The target was a DUF302 domain-containing protein, and the binder was a nanobody. The site was a largely helical surface, with small and nonpolar side chains flanked by charged ones. Every structure and binding effect described here was predicted by computation, not measured.

Target sequence: MERIIEVHHIALETDADFEDFTKALEQSLGRFDDALLKGIATDPRSVEDRLEKAAGEEGLMLFNVQDHGGLLNLFGTPQKGKQYVLGNPLIAATMTRHDIRAGLYAPLRLFVYAADDGLTRIEYDQPSSLFGQFHHPEVMAVARSLDAKLARLIKKAGLLAAERRAGGSPGTGTQ

Starting nanobody: QVQLVESGGGLVQPGRSLRLSCAASGYISSDDVRAWYRQAPGKQRELVASIGGDGYIIYADSVKGRFTISRDNGKNTVYLQMNSLKPEDTAVYYCNVDVSSYWGQGTQVTVSS

Co-folded model of the target and the binder:
């Protein structure tokens, strides 16, 4: 069976440098590792505690980074573009427990690239527009929270990147 | 760093009303999503209502038409007006800001004759 769904696609831009922005974003996120889920069947509280401690800004973790721009070195034409896979299994479970199909869109995807005009661009599909297809109030409430979390995460990464450009020194710059 | 304190719970007869309040201490963005959840004994926590910074409101089907969520950003407080209370509304009610970020300790609501 084939269905058409409406998706709200978000495209943002910032004056922040691509490398400064992506570094700030990567540094603000926790790190997800499959080991965090070890023992979940026998001691789920311990797993919950590990996930809470591992979470970063907005309660979010980085699952994967795909350097699509660097992949173009295969053709000698590298570019600046990275796909981020990010989320939190604790947040995802609050949706998948009501409809397992929500797992199709958790964790979230975000693409950051440098345009020819010198701007850094950030693109993603709005979580509530993706998760809304399941028609569940609790899934929608979580998805709208994710809309707000992504927007704040991106804004903060831009501000942190601007601090680096202005000569500010976040804690990682003190070495 | 954010603490959430629920108040307004109690014991009431069926058909009566209660108003829950959740005051937040510390900074919470005006564009966050605030929600009320409840958990009855032996049951899982369930959404009651949520309200976004843009004013978008979601209600669980079981409370539509009886409960009203609202927020006062100036007081950093979210409210749940609960009218026409039923025995099945008996639960601990929890305040939440942005799922998995901040939770209150809960306030008991008991609806019994």
């Amino acid at each position: 069976m084939e269905r058409i769904i409406e998706v709200h696609h978000i495209a943002l831009e910032t004056d922040a440098d691509f490398e400064d922005f992506t570094k700030a974003l990567e540094q603000s996120l926790g790190r997800f590792d499959d080991a965090l889920l070890k023992g979940i069947a026998t001691d789920p509280r311990s797993v919950e505690d590990r996930l809470e401690k591992a979470a970063g800004e907005e309660g979010l973790m980085l699952f994967n980074v795909q350097d699509h721009g660097g992949l173009l070195n295969l053709f000698g034409t590298p570019q600046k573009g990275k796909q981020y896979v990010l989320g939190n299994p604790l947040i995802a479970a609050t949706m998948t427990r009501h409809d397992i199909r929500a797992g199709l869109y958790a964790p979230l995807r975000l693409f950051v690239y440098a345009a020819d005009d010198g701007l850094t661009r950030i693109e993603y599909d709005q979580p509530s527009s993706l998760f809304g297809q399941f028609h569940h109030p609790e899934v929608m409430a979580v998805a709208r929270s994710l809309d707000a979390k992504l927007a704040r995460l991106i804004k903060k990464a831009g501000l942190l990147a601007a601090e680096r450009r202005a000569g500010g020194s976040p804690g990682t710059g003190t070495q | 760093q954010v603490q959430l304190v629920e108040s307004g719970g109690g014991l009431v007869q069926p058909g009566r009303s209660l108003r829950l309040s959740c005051a937040a201490s510390g900074y919470i963005s005006s564009d966050d999503v605030r929600a009320w959840y409840r958990q009855a004994p032996g049951k899982q926590r369930e959404l009651v209502a949520s309200i976004g910074g843009d004013g978008y409101i979601i209600y669980a089907d079981s409370v539509k038409g009886r409960f009203t969520i609202s927020r006062d950003n100036g007081k950093n407080t979210v409210y749940l007006q609960m009218n026409s209370l039923k025995p099945e509304d008996t639960a601990v009610y929890y305040c939440n800001v942005d799922v998995s970020s901040y939770w209150g300790q809960g306030t008991q609501v008991t609806v019994s004759s």

Residues are numbered sequentially along each chain, not by an antibody scheme. At the start, the nanobody's CDR1 reached target Arg152, CDR2 covered the target from Pro137 to Arg144, and CDR3 met target Val142, Ser145, Lys149 and Arg152. The framework touched target Arg97 and Glu138, among others. Each candidate was made from the baseline, the best design so far, and compared with it.

## Candidate 1: Ser29 and Asp98

Mutating Ser29 to Arg in CDR1 and Asp98 to Ser in CDR3 gave a candidate that scored below the baseline. Ser29 had grazed target Arg152, while Asp98 had formed a salt bridge with it and a hydrogen bond to target Ser145. No reliable pose emerged. Adding a positive charge and removing a negative one beside an arginine could both have hurt, and neither mutation was kept.

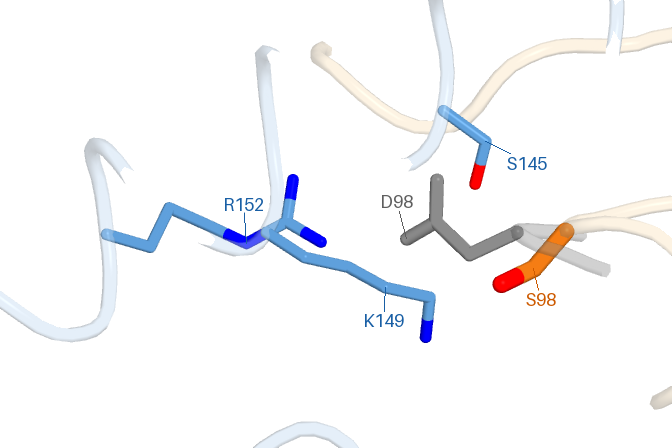
Asp98 to Ser near target Ser145, Lys149 and Arg152, with the old side chain gray, the new one orange and target residues blue. These views use one predicted model apiece and draw its polar contacts as dashes; some don't hold up in repeat predictions, and the text doesn't count them.

## Candidate 2: Ser29

Ser29 to Pro scored above the baseline. Proline packed against target Arg152, which serine had only brushed, and the nanobody's Val99 gained contact with target Ser145. The ring offers a nonpolar surface and restricts the backbone, which may have steadied CDR1. This became the baseline.

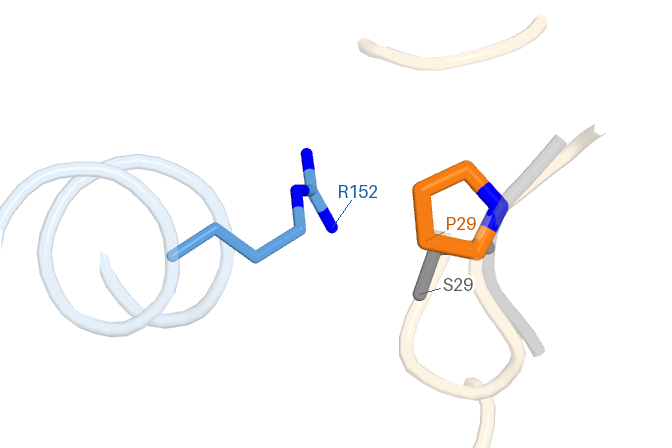
Ser29 to Pro beside target Arg152.

## Candidate 3: Ile58 and Ser100

With Ile58 to Phe in CDR2 and Ser100 to Leu in CDR3, the design scored far below the baseline. Ile58 had rested on target Pro137, Met140 and Ala141, whereas Ser100 had hardly reached target Ile91. The variant could not be placed with confidence. Either larger side chain might have crowded the interface, and both were dropped.

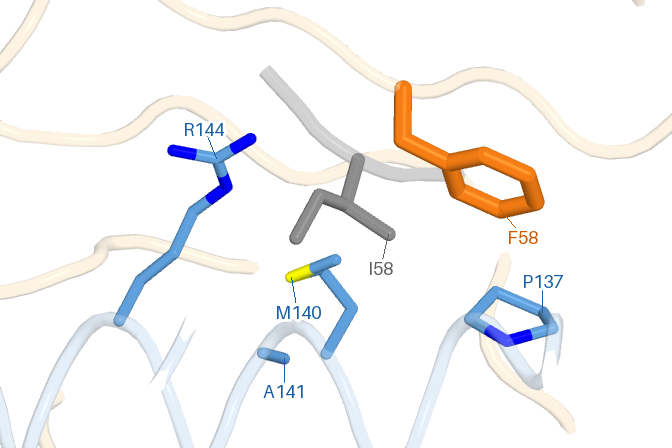
Ile58 to Phe among target Pro137, Met140, Ala141 and Arg144.

## Candidate 4: Ile58

Ile58 to Arg, on its own, scored far below the baseline. Again there was no dependable pose. A long, charged side chain was probably a poor match for the nonpolar target patch that isoleucine had covered, especially with target Arg144 nearby. Ile58 stayed.

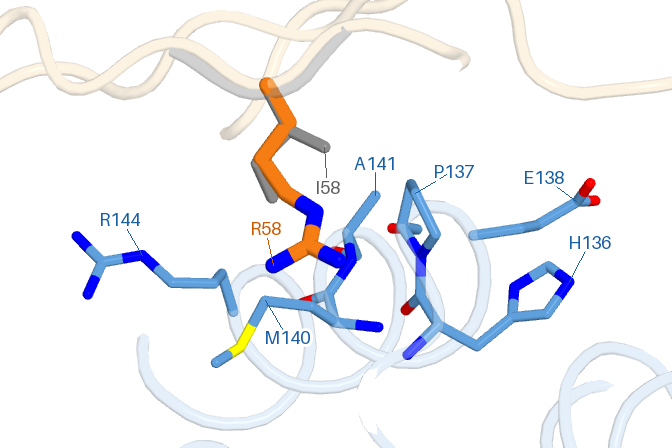
Ile58 to Arg, laid onto the earlier design's pose, with target His136, Pro137, Glu138, Met140, Ala141 and Arg144.

## Candidate 5: Pro29

Changing Pro29 to Leu left the candidate scoring below the baseline. Leucine still lay against target Arg152, but the nanobody's Val99 lost its contact with target Ser145. This suggested that proline, which was retained, contributed loop shape as well as nonpolar contact.

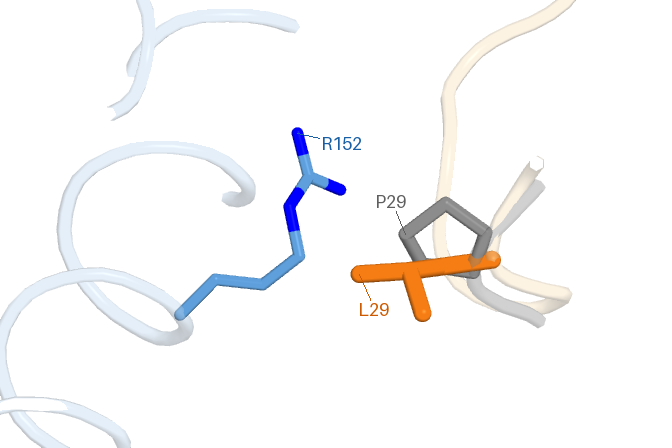
Pro29 to Leu next to target Arg152.

## Candidate 6: Asp31 and Tyr59

Asp31 to Glu in CDR1, together with Tyr59 to Phe in CDR2, scored below the baseline. Asp31 had packed and formed a salt bridge with target Arg152, but glutamate only skimmed that residue and target Ala148. Position 59 barely reached target Pro137 with either ring. The lost salt bridge was the likelier cause, as if the longer acid misplaced its charge, though the mutations were not separated. Neither was kept.

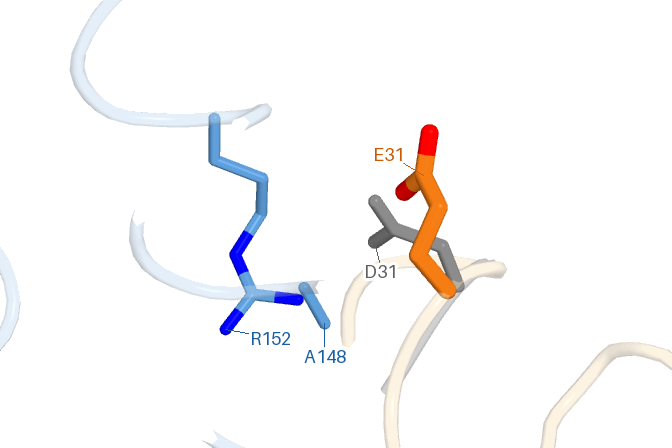
Asp31 to Glu near target Ala148 and Arg152.

## Candidate 7: Val33 and Val99

The candidate carrying Val33 to Thr in CDR1 and Val99 to Phe in CDR3 scored far above the baseline. Val33 had packed on target Arg144 and Ser145, while threonine kept only a light touch on Ser145. Phe99 preserved valine's contacts with target Val142 and Ser145 and added Ala141.

Elsewhere in the nanobody, Tyr37 gained a hydrogen bond to target Glu138, and Asp98 hydrogen-bonded to target Ser145 and packed against Lys149. Leu47 lost contact with target Ala141. A broad ring over small helix side chains plausibly improved the fit, but the gain belonged to the pair, and both mutations entered the baseline.

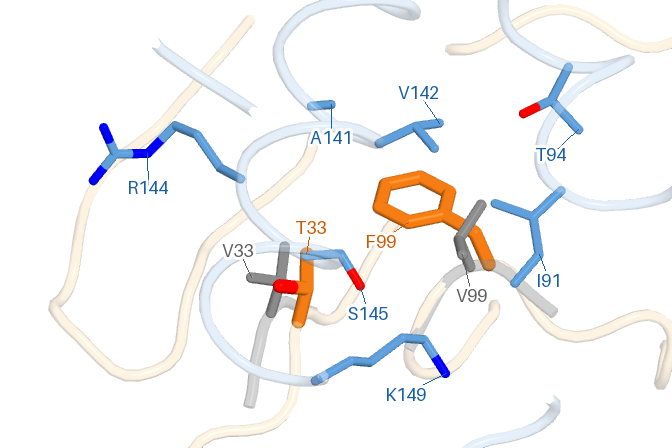
Val99 to Phe and Val33 to Thr, with target Ile91, Thr94, Ala141, Val142, Arg144, Ser145 and Lys149.

## Candidate 8: Phe99 and Ser101

Phe99 to Tyr and Ser101 to Lys, both in CDR3, scored far below the baseline. Tyrosine kept the ring's packing and added a hydrogen bond to the backbone of target Ala141. Lysine found no stable partner, whereas Ser101 had packed and hydrogen-bonded with target Glu52. The nanobody's Asp32 and Asp98 gained salt bridges to target Arg152 and Lys149, respectively, but its hydrogen bonds from Tyr37 and Asp98 disappeared. New polar contacts were no guarantee of a better prediction, and the pair was discarded.

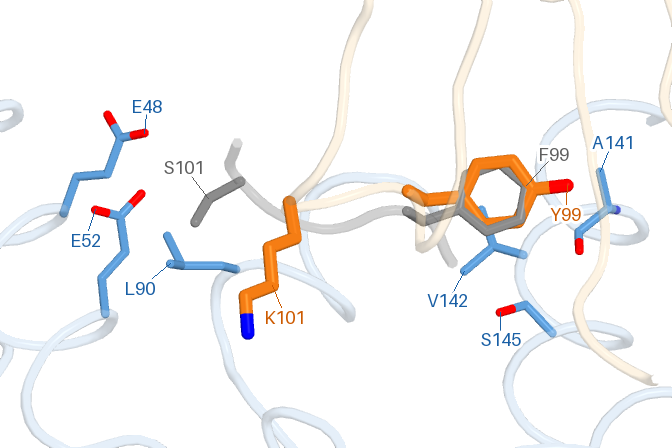
Phe99 to Tyr and Ser101 to Lys, with target Glu48, Glu52, Leu90, Ala141, Val142 and Ser145.

## Candidate 9: Phe99 and Ser101

Combining Phe99 to Ala with Ser101 to Gln produced a design that scored far below the baseline. It had no convincing pose. The mutations removed the ring from the target helix and lengthened the side chain facing target Glu52. Either could have mattered, and neither went forward.

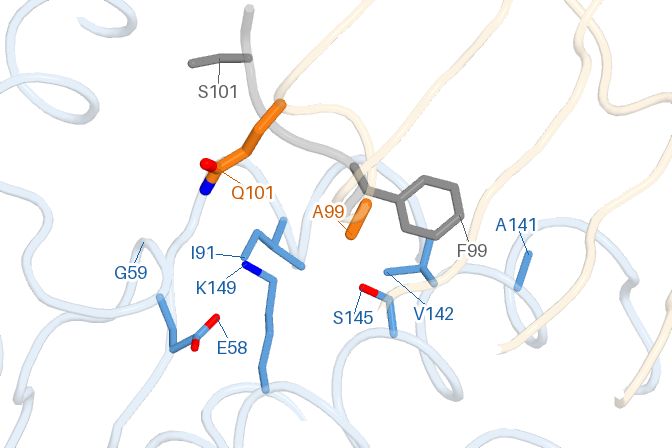
Phe99 to Ala and Ser101 to Gln, with target Glu58, Gly59, Ile91, Ala141, Val142, Ser145 and Lys149.

## Candidate 10: Phe99

By itself, Phe99 to Ala scored far below the baseline. Losing the ring was thus enough to leave the pose uncertain, with no change at Ser101. A methyl group presumably could not cover target Ala141, Val142 and Ser145, so Phe99 remained.

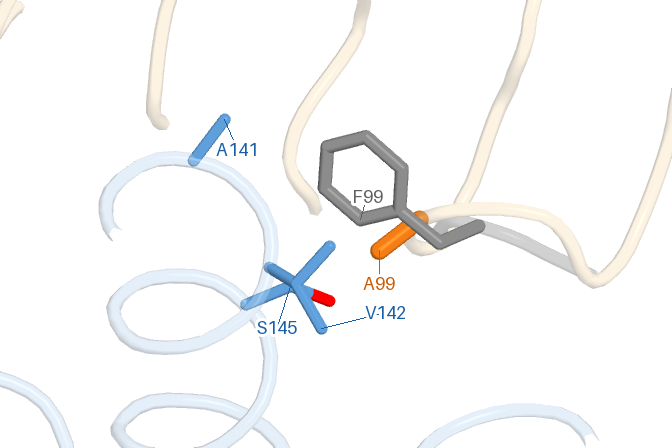
Phe99 to Ala over target Ala141, Val142 and Ser145.

## Candidate 11: Asp98

When Asp98 was mutated to Asn, the candidate scored far below the baseline. Aspartate had engaged target Ser145, Lys149 and Arg152, while the similarly sized but neutral asparagine made no lasting contact. The nanobody's Pro29 also came off target Arg152, and Ser101 traded packing on target Glu52 for a hydrogen bond to Glu48. The charge at position 98 appeared to be worth any repulsion from nearby target Glu58, and aspartate was kept.

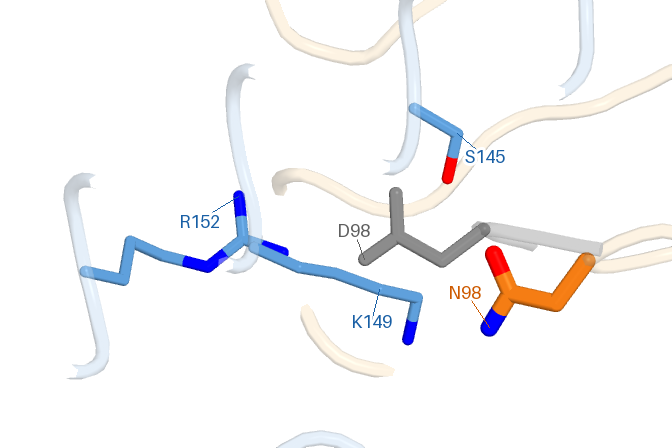
Asp98 to Asn near target Ser145, Lys149 and Arg152.

## Candidate 12: Asp32 and Ile58

Asp32 to Trp in CDR1, paired with Ile58 to Ala, scored below the baseline. Tryptophan, like aspartate, scarcely met target Arg152. Alanine lost target Met140 and only grazed Pro137 and Ala141. The nanobody's Tyr56 picked up target Met140 and Asp98 swapped packing on target Lys149 for a salt bridge, but Pro29 lost target Arg152. Thinner coverage of the nonpolar patch may have contributed to the drop. Both mutations were set aside.

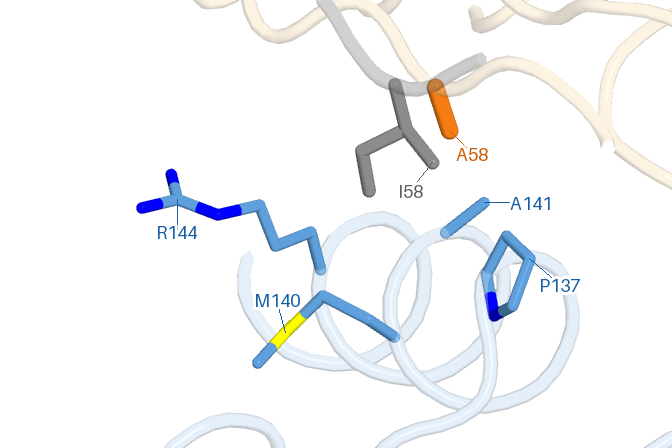
Ile58 to Ala among target Pro137, Met140, Ala141 and Arg144.

## Candidate 13: Ser50 and Phe99

A design with Ser50 to His in CDR2 and Phe99 to Leu scored below the baseline. Leucine held target Val142 and Ser145 and reached Lys149, but gave up Ala141. Histidine packed on that alanine, which serine had barely met. The nanobody's Thr33, Leu47 and Asp98 gained hydrogen bonds, while its framework lost those from Tyr37 to target Glu138 and from Gln44 to target Arg97. The baseline stood.

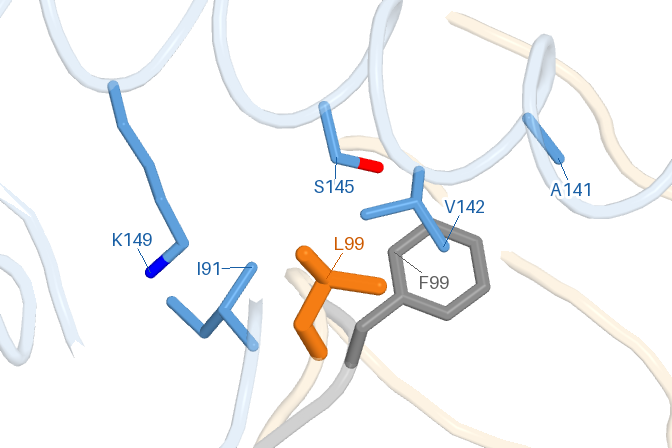
Phe99 to Leu in the candidate with His50, beside target Ile91, Ala141, Val142, Ser145 and Lys149.

## Candidate 14: Phe99

Phe99 to Leu alone scored far below the baseline. Leucine contacted target Ile91, Val142 and Ser145, again missing Ala141. The nanobody's Tyr37 lost its hydrogen bond to target Glu138, and Asp98 its packing on target Lys149. The milder drop in the preceding candidate suggested that His50 had partly compensated by covering target Ala141. Phenylalanine stayed.

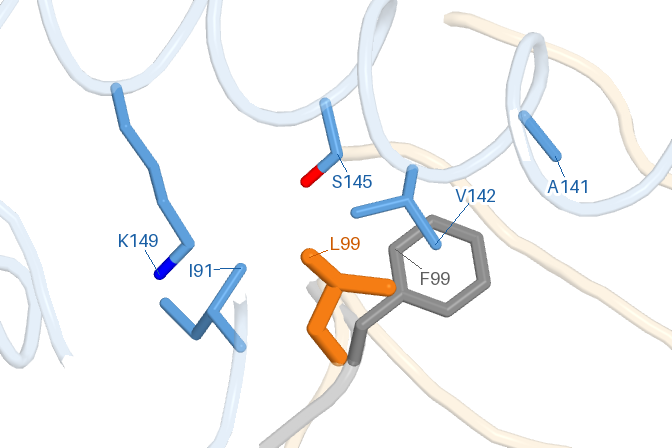
Phe99 to Leu alone, beside target Ile91, Ala141, Val142, Ser145 and Lys149.

## Candidate 15: Ser101

After Ser101 was changed to Gly, the design scored below the baseline. Without the hydroxyl, the hydrogen bond to target Glu52 vanished and only a faint contact remained. The nanobody's CDR2 contacts rearranged, and Tyr37 let go of target Glu138. Serine, which was retained, may have helped hold CDR3 in position.

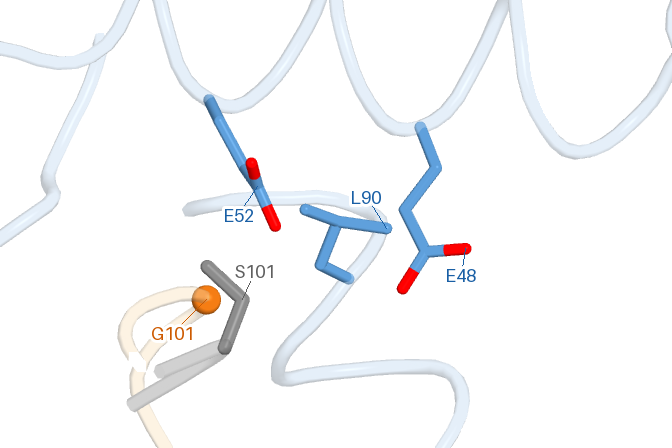
Ser101 to Gly near target Glu48, Glu52 and Leu90.

## What the predictions favored

The best design was candidate 7, carrying Ser29 to Pro, Val33 to Thr and Val99 to Phe. It scored far above the start, with a moderately confident predicted interface.

Final nanobody: QVQLVESGGGLVQPGRSLRLSCAASGYIPSDDTRAWYRQAPGKQRELVASIGGDGYIIYADSVKGRFTISRDNGKNTVYLQMNSLKPEDTAVYYCNVDFSSYWGQGTQVTVSS

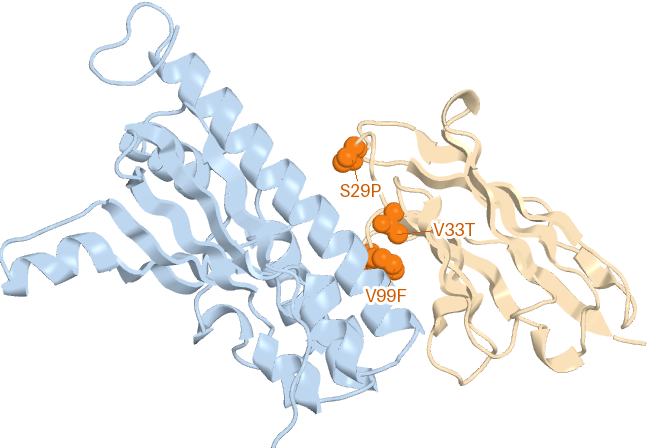
The final complex, with the target pale blue, the nanobody pale orange and side chains that differ from the start as orange spheres.

The predictions favored nonpolar cover in the middle of the site, with the nanobody's Phe99 over target Ala141, Val142 and Ser145, and its Ile58 on target Pro137, Met140 and Ala141. At target Arg152, they favored short acids at nanobody positions 31 and 98, with proline at 29. The nanobody's small, polar Ser101 suited target Glu52, and Thr33 was favored only as part of a pair. Its Tyr37 and Leu47 met target Glu138, Gln44 met target Arg97, and Asp54 and Tyr56 met target Arg144, although these nanobody positions were never varied.

The clearest things to avoid in the nanobody were shrinking Phe99, neutralizing Asp98 and putting arginine at 58. Leucine at 29 and glycine at 101 carried smaller predicted costs.